# Minibinder variants against a DinB family protein

The target was a DinB family protein from Bacillales.

Target sequence: MDKTKVIEHHLDFIEFARVLRAFDEELLRKPITEGKWSIVEIIGHLIAWDKFILRDRIPYFFSENTFPAGPDVAALNERAAASARGRAVAIVLAEFSDGRTQLVEILKGMPNELWVAEIQINQSKLTLCSYFQGLMEHDLHHLAQMKEMIKS

The site spanned helices near both ends of the target. The first ran from a polar stretch (Glu8, His9, Asp12, Glu15) to a nonpolar one (Phe16, Val19, Ala22 and the adjoining loop residue Phe23). The other contributed Met136, Leu140, Leu143, Lys147 and Ile150. The binder was an 80-residue minibinder with two helices.

Starting binder: SDDNFGDLTKEETLERLKRLYKSLVKMLKKAKKEYKEKKKEAKEDGEDSEELDKKYQEMFKYYKMMISLAEVLYEKVKNR

Computed backbone of the complex, before any changes:
Amino acid sequence: MDKTKVIEHHLDFIEFARVLRAFDEELLRKPITEGKWSIVEIIGHLIAWDKFILRDRIPYFFSENTFPAGPDVAALNERAAASARGRAVAIVLAEFSDGRTQLVEILKGMPNELWVAEIQINQSKLTLCSYFQGLMEHDLHHLAQMKEMIKS
Amino acid sequence: SDDNFGDLTKEETLERLKRLYKSLVKMLKKAKKEYKEKKKEAKEDGEDSEELDKKYQEMFKYYKMMISLAEVLYEKVKNR
Repeated sequence: MDKTKVIEHHLDFIEFARVLRAFDEELLRKPITEGKWSIVEIIGHLIAWDKFILRDRIPYFFSENTFPAGPDVAALNERAAASARGRAVAIVLAEFSDGRTQLVEILKGMPNELWVAEIQINQSKLTLCSYFQGLMEHDLHHLAQMKEMIKS
Repeated sequence: SDDNFGDLTKEETLERLKRLYKSLVKMLKKAKKEYKEKKKEAKEDGEDSEELDKKYQEMFKYYKMMISLAEVLYEKVKNR
């Protein structure tokens, strides 16, 4: 996928998050079903993974240094959801927008030849293109969840 | 009484959603045109198009979902 289309996606998601501030907090904190995440918890989940990407992946893409190990996924997700529940909605949404804006600025500054450069994370061989396409697919999954929650 | 440092008014929210909707519809239309063009090139070259099809099907799913989301958000904001 073209880098410009990935940047467009992140800008669209930032705009979506900004629009969410117009909705009632009760709607944003209601879980999809009992035991599932609310919209705010989904945003918190995305914040946590964006921070991991910004801290432990992006600085290493163009470095000779070994990539840090991935986190304990279940523990990270549980802490992210709990953190989102304990913070004001406006703060959670602003934090998401700030992290995604950092991703956009990094992508804008990235030379196009590096976009298709192969990298190796542990035993996985991929391109930056495929890495960020994977993030978009993950985002799409959660955007679909949030649409159904708002629709109801 | 909106304190307004990062908050949008109802009117501003509706306008942003309308612009987002228009942009997404334009991008879907462009993606469909690109797909037809690339599919034709693959056929002329005798190439398998399975990866091309998967790529564009995912892109279409993205834009269609985002268009639908913009519509849902617009109606919810308009009717609040």

Each candidate was made from, and compared with, the best design so far, called the parent sequence. All structures and binding effects were computed rather than measured, and could be mistaken.

## Arg16 to Phe

Mutating binder Arg16 to Phe was predicted to reduce binding greatly. In the first helix, the arginine had lain against target Glu15 and formed a salt bridge with it, despite the nearby positive charge of target Arg18. Phenylalanine cannot pair with an acid, a plausible reason for the loss, although the candidate could not be placed reliably on the target. Arg16 stayed.

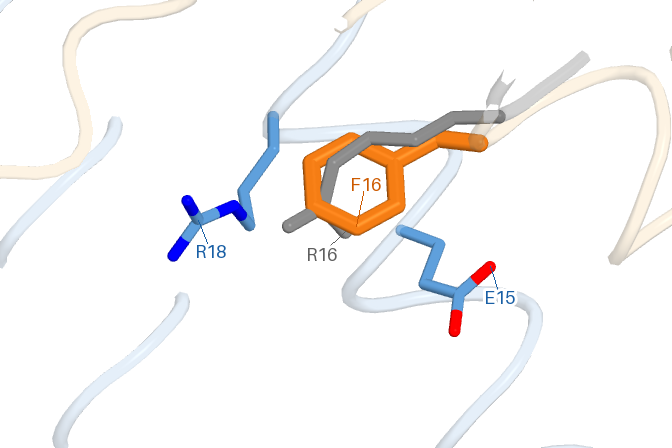
Binder Arg16 to Phe beside target Glu15 and Arg18, with the old side chain gray, the new one orange and target residues blue. Throughout, dashed lines are the polar contacts of just the one model drawn; some don't hold up in repeat predictions, and the text doesn't count them.

## Arg80 to Met

With binder Arg80 changed to Met, binding was expected to increase greatly. The terminal arginine had hydrogen-bonded to the backbone of target Ala22. Methionine instead rested against target Ala22 and Phe23, and binder Arg16 gained contact with target Arg18. This nonpolar patch apparently suited a hydrophobic side chain better than a charged one. The candidate became the parent sequence.

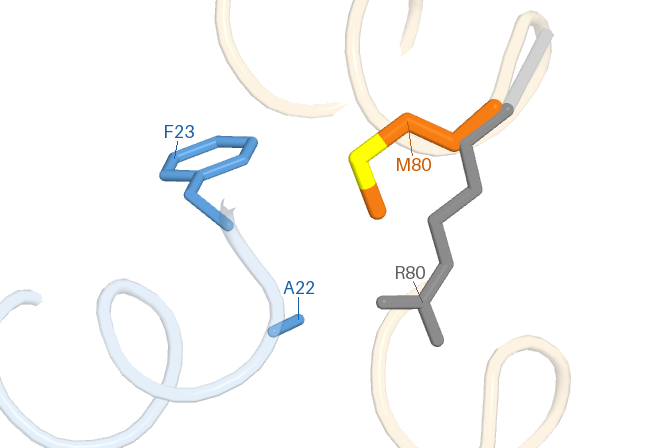
Binder Arg80 to Met, with target Ala22 and Phe23.

## Met66 to Phe

The Met66 to Phe candidate's predicted grip was far looser than before. Met66, in the binder's second helix, had contacted target Leu143. A rigid ring may not fit where flexible methionine did, but no trustworthy bound structure emerged to confirm a clash. The mutation was dropped.

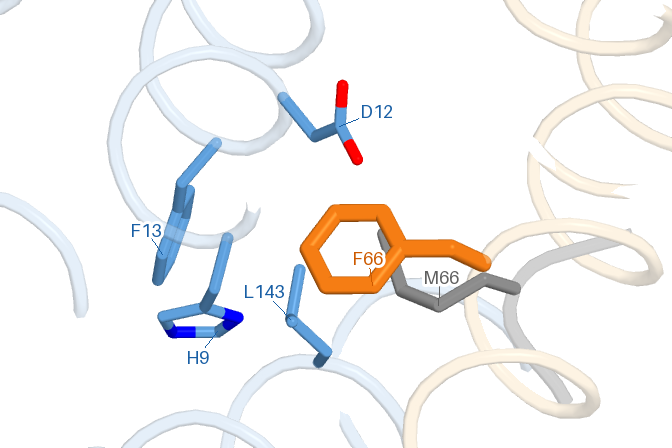
Binder Met66 to Phe among target His9, Asp12, Phe13 and Leu143.

## Leu69 to Asp

Our model suggested that binder Leu69 to Asp severely hindered recognition of the target. Leucine had reached from the second helix to target Phe16, Leu143 and Lys147, whereas the candidate's placement was uncertain. Burying a carboxylate among largely nonpolar groups probably cost more than the nearby lysine could repay. Leu69 was retained.

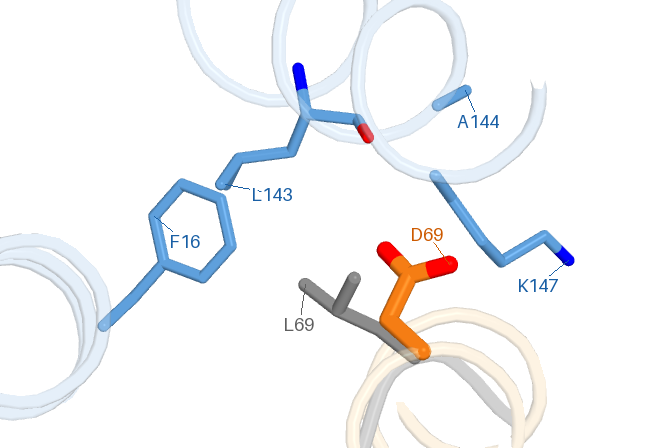
Binder Leu69 to Asp, laid onto the earlier design's pose, with target Phe16, Leu143, Ala144 and Lys147.

## Met80 to Ala

The model suggested that binder Met80 to Ala left affinity much lower than before. Alanine kept no lasting contact where methionine had met target Ala22 and Phe23. The binder shifted, and its Thr13, Arg16 and Met65 lost contact with target Val19, Arg18 and Leu143, respectively. The terminus seemed to need reach as well as nonpolar character, and Met80 stayed.

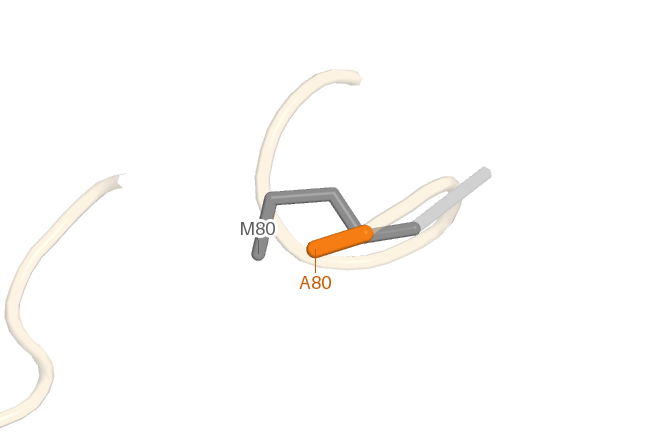
Binder Met80 to Ala, with the old binder laid onto the new pose and no target residue near enough to draw.

## Gly6 to Trp and Tyr62 to Glu

Gly6 to Trp and Tyr62 to Glu in the binder produced far looser predicted binding than the parent sequence. Gly6, in the opening loop, had only grazed target Arg21. Tyr62, in the second helix, had hydrogen-bonded to target His9 and lain against His9, Met136 and Leu140. No dependable complex was obtained. Trading that ring for an acid was a plausible cause, but the bulky tryptophan could also have contributed. Neither mutation was kept.

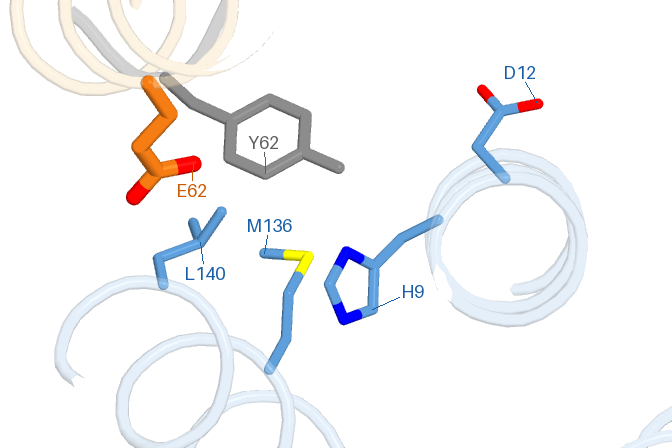
Binder Tyr62 to Glu, with target His9, Asp12, Met136 and Leu140.

## Val77 to Ile

Binder Val77 to Ile did essentially nothing to predicted binding. Near the end of the second helix, valine had touched target Phe23, and isoleucine reached Ala22 as well. There seemed to be room for the extra carbon but little reward for it, so the parent sequence stood.

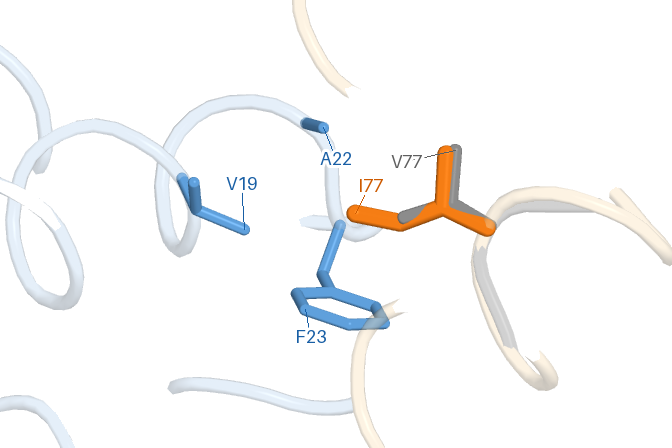
Binder Val77 to Ile near target Val19, Ala22 and Phe23.

## Tyr62 to Leu

Once binder Tyr62 was changed to Leu, binding was expected to decrease. Leucine preserved the contacts with target His9, Met136 and Leu140 but lost the hydrogen bond to His9. New contacts from binder Phe5, Leu20 and Met66 to target Ala22, Phe16 and Asp12, respectively, did not compensate. Tyrosine's hydroxyl, its ring or both apparently mattered, and it was retained.

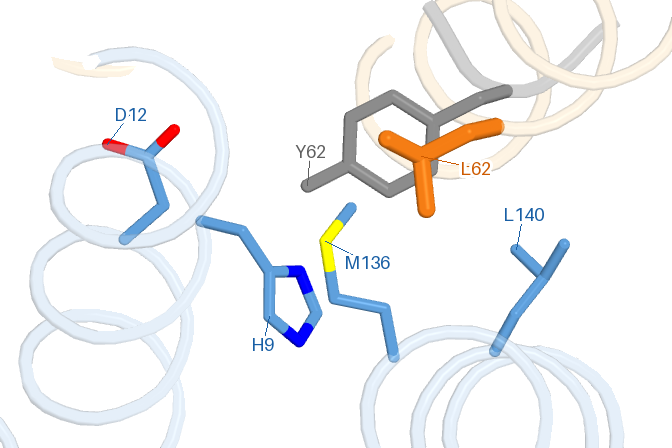
Binder Tyr62 to Leu, with target His9, Asp12, Met136 and Leu140.

## Met80 to Phe

The Met80 to Phe candidate's modelled grip was about as tight as before. The ring at the binder's terminus covered target Ala22 and Phe23 as methionine had, while binder Met66 lost touch with target Leu143. Either large hydrophobic side chain seemed to serve this patch. Met80 was carried forward.

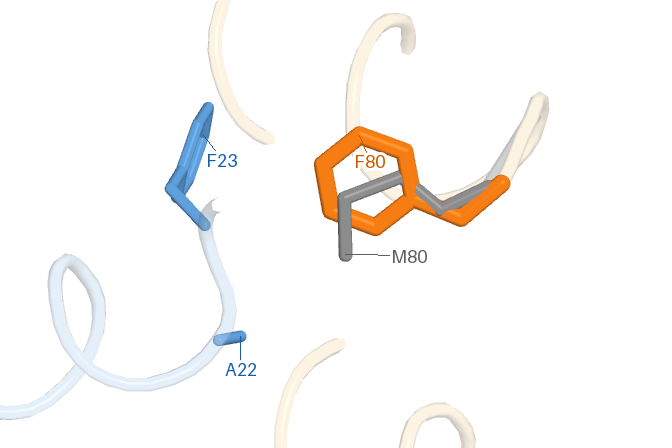
Binder Met80 to Phe beside target Ala22 and Phe23.

## Asn4 to Asp and Thr13 to Trp

Our model suggested that binder Asn4 to Asp with Thr13 to Trp greatly hindered recognition. Asn4, in the opening loop, had brushed target Arg18, and aspartate found no stable partner. Thr13, in the first helix, had sat against target Val19 and Ala22, whereas tryptophan met target Arg55 and Asp56 in a different binding arrangement. It may have been too large for the original site, but the mutations were not separated. Both were discarded.

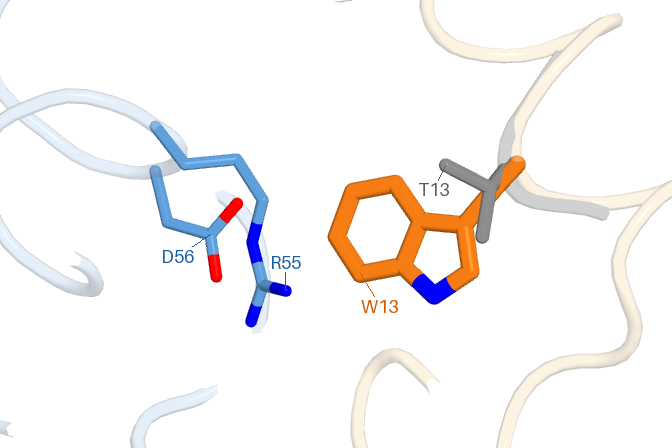
Binder Thr13 to Trp, with the old binder laid onto the new pose, near target Arg55 and Asp56.

## Leu24 to Lys

The model suggested that binder Leu24 to Lys left affinity higher than before. Leucine, in the first helix, had scarcely reached target Asp12. Lysine formed salt bridges with target Glu8 and Asp12, so complementary charge was the likely benefit. Binder Tyr62 also gained a hydrogen bond to target Asp12, binder Met66 exchanged target Leu143 for Asp12, and binder Leu20 eased away from that aspartate. This became the parent sequence.

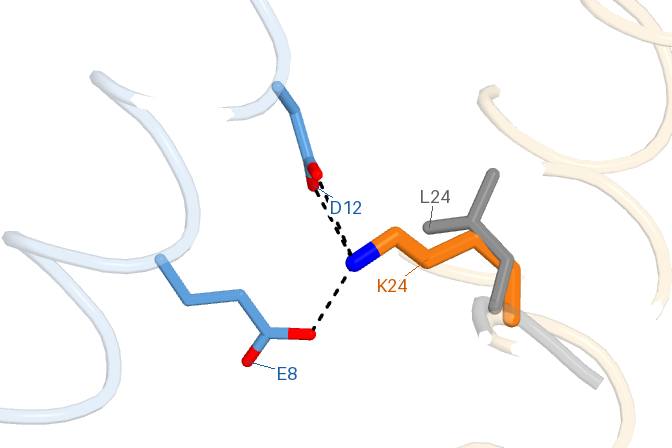
Binder Leu24 to Lys, with target Glu8 and Asp12.

## Lys24 to Gly

Lys24 to Gly in the binder produced much looser computed binding than the parent sequence. The salt bridges to target Glu8 and Asp12 vanished, and a new contact between binder Lys76 and target Lys151 did not make up for them. Glycine may also have destabilized the helix. Lys24 stayed.

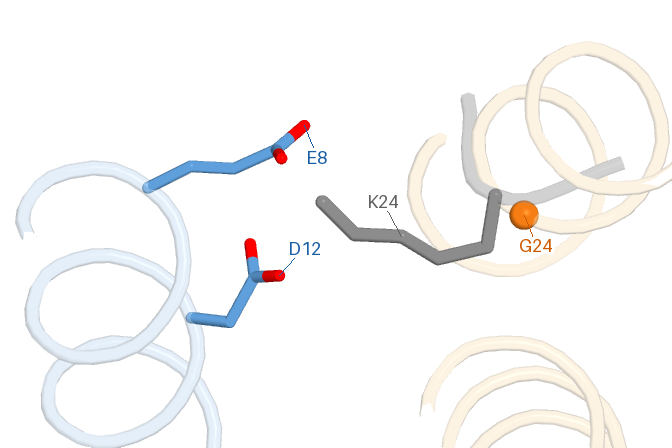
Binder Lys24 to Gly, with target Glu8 and Asp12.

## Thr13 to Leu and Lys24 to Asn

The predicted effect of binder Thr13 to Leu with Lys24 to Asn was to reduce binding. Leucine touched target Val19 as threonine had, but asparagine gave up the salt bridges to target Glu8 and Asp12 and only skimmed the latter. Target Asp12 also lost its hydrogen bond from binder Tyr62 and its contact with binder Met66, while regaining binder Leu20. The pair was not kept.

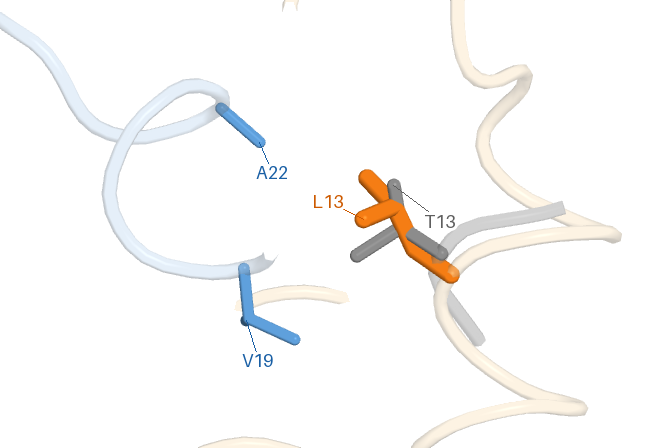
Binder Thr13 to Leu near target Val19 and Ala22.

## Lys24 to Asn

With binder Lys24 to Asn alone, binding was again expected to decrease. The salt bridges and binder Tyr62's hydrogen bond to target Asp12 were lost, though binder Leu20 regained contact there. A short, neutral amide apparently could not replace the lysine. This sufficed to explain the preceding result and suggested that Thr13 to Leu had mattered little. The parent sequence stood.

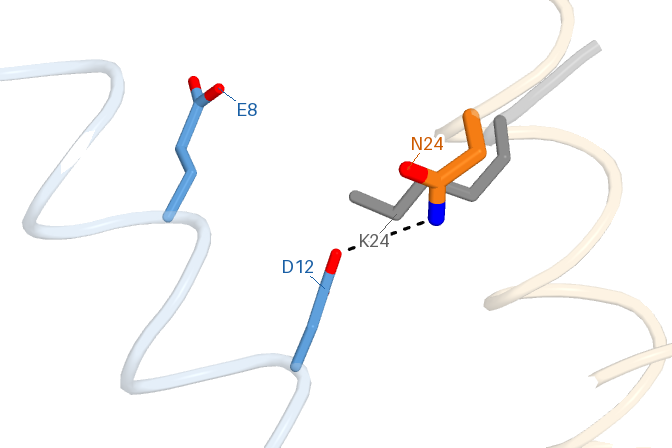
Binder Lys24 to Asn, with target Glu8 and Asp12.

## Leu17 to Val and Leu69 to Ala

With Leu17 to Val and Leu69 to Ala, the binder's predicted grip was essentially unchanged. Valine, in the first helix, kept the contact with target Val19, while alanine touched target Leu143 instead of Phe16 and Lys147. Binder Leu73 traded target Ile150 for Val19, and binder Lys24 settled against target Asp12. Binder Thr13 left target Val19, and binder Lys76 lost its hydrogen bond to the target Ile150 backbone. Position 69 seemed to tolerate a small nonpolar residue, at least in this pairing. Neither mutation was adopted.

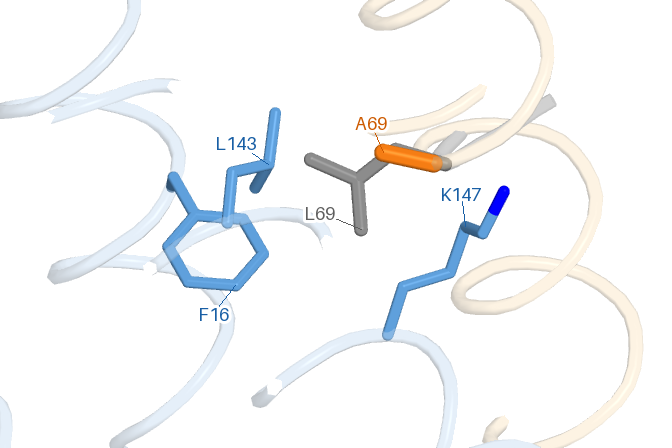
Binder Leu69 to Ala among target Phe16, Leu143 and Lys147.

## Leu69 to Gln and Lys76 to Trp

Our model suggested that binder Leu69 to Gln with Lys76 to Trp strongly hindered recognition. Leu69 had contacted target Phe16 and Lys147. Further along the second helix, Lys76 had lain across target Phe23 and Ile150 and hydrogen-bonded to the latter's backbone. A polar amide at 69 or a bulky ring at 76 could have been responsible, but the candidate had no reliable placement to help distinguish them. Both were dropped.

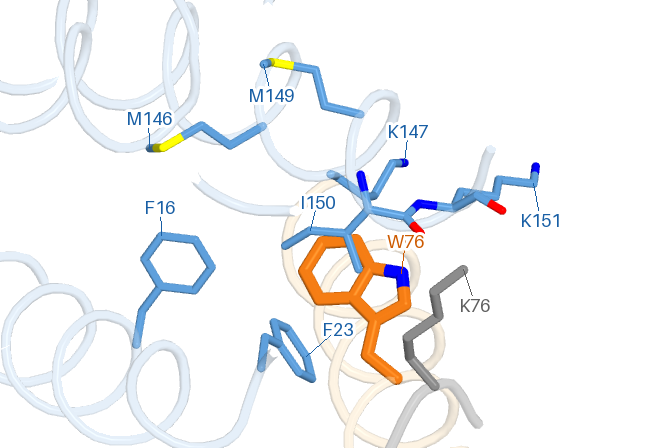
Binder Lys76 to Trp, laid onto the earlier design's pose, with target residues including Phe16, Phe23, Ile150 and Lys151.

## Leu17 to Ile and Leu20 to Phe

The model suggested that binder Leu17 to Ile with Leu20 to Phe left affinity higher than before. Isoleucine maintained the contact with target Val19. One helical turn away, Leu20 had only grazed target Asp12, whereas phenylalanine lay against Asp12 and Glu15. Binder Leu73 replaced Thr13 at target Val19, and binder Arg16 kept its salt bridge to target Glu15 but fitted less closely. Binder Glu58 also no longer sat near the like-charged target Glu137. The ring may have filled spare space, though neither mutation was tested alone. Both were kept.

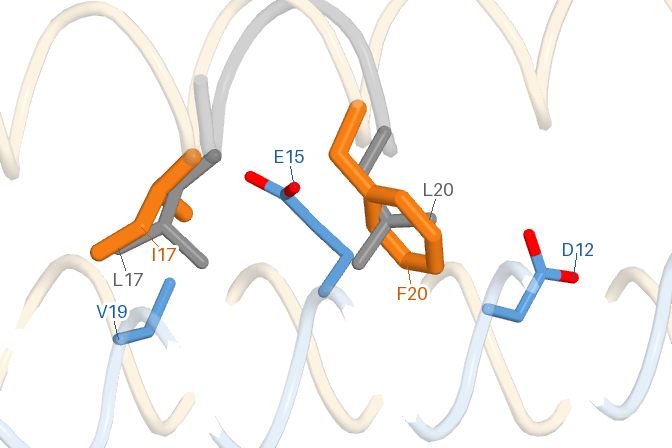
Binder Leu20 to Phe and Leu17 to Ile, with target Asp12, Glu15 and Val19.

## What the predictions favored

The best design combined Leu17 to Ile, Leu20 to Phe, Leu24 to Lys and Arg80 to Met. It was predicted to bind far better than the start, with a confidently modelled interface.

Final binder: SDDNFGDLTKEETLERIKRFYKSKVKMLKKAKKEYKEKKKEAKEDGEDSEELDKKYQEMFKYYKMMISLAEVLYEKVKNM

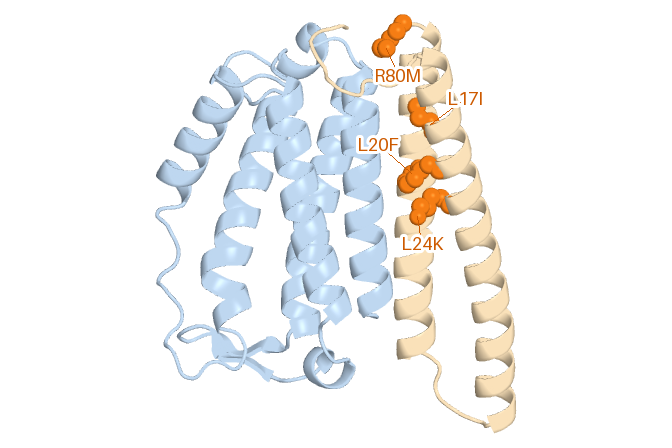
The whole final complex, with the target pale blue, the binder pale orange and side chains that differ from the start as orange spheres.

Along the target's acidic stretch, the predictions favored long, positive binder side chains: Lys24 facing target Glu8 and Asp12, and Arg16 facing target Glu15. Leucine, asparagine and glycine at 24 all fared worse, as did phenylalanine at 16. Nearby, binder Ile17 and Phe20 were favored as a pair. At binder position 62, tyrosine did better than leucine, probably because it could hydrogen-bond while covering target His9, Met136 and Leu140.

At the target's nonpolar patch around Phe23, the predictions favored a large hydrophobic residue at binder position 80, methionine or phenylalanine, over arginine or alanine. Binder Leu73, Lys76 and Val77 completed that contact, with isoleucine equally acceptable at 77. Binder position 66 preferred methionine to phenylalanine, and 69 was best kept nonpolar, with aspartate strongly disfavored. Tryptophan at binder positions 6, 13 or 76 appeared only in double mutants with much weaker predicted binding, which argued for caution without establishing it as the cause.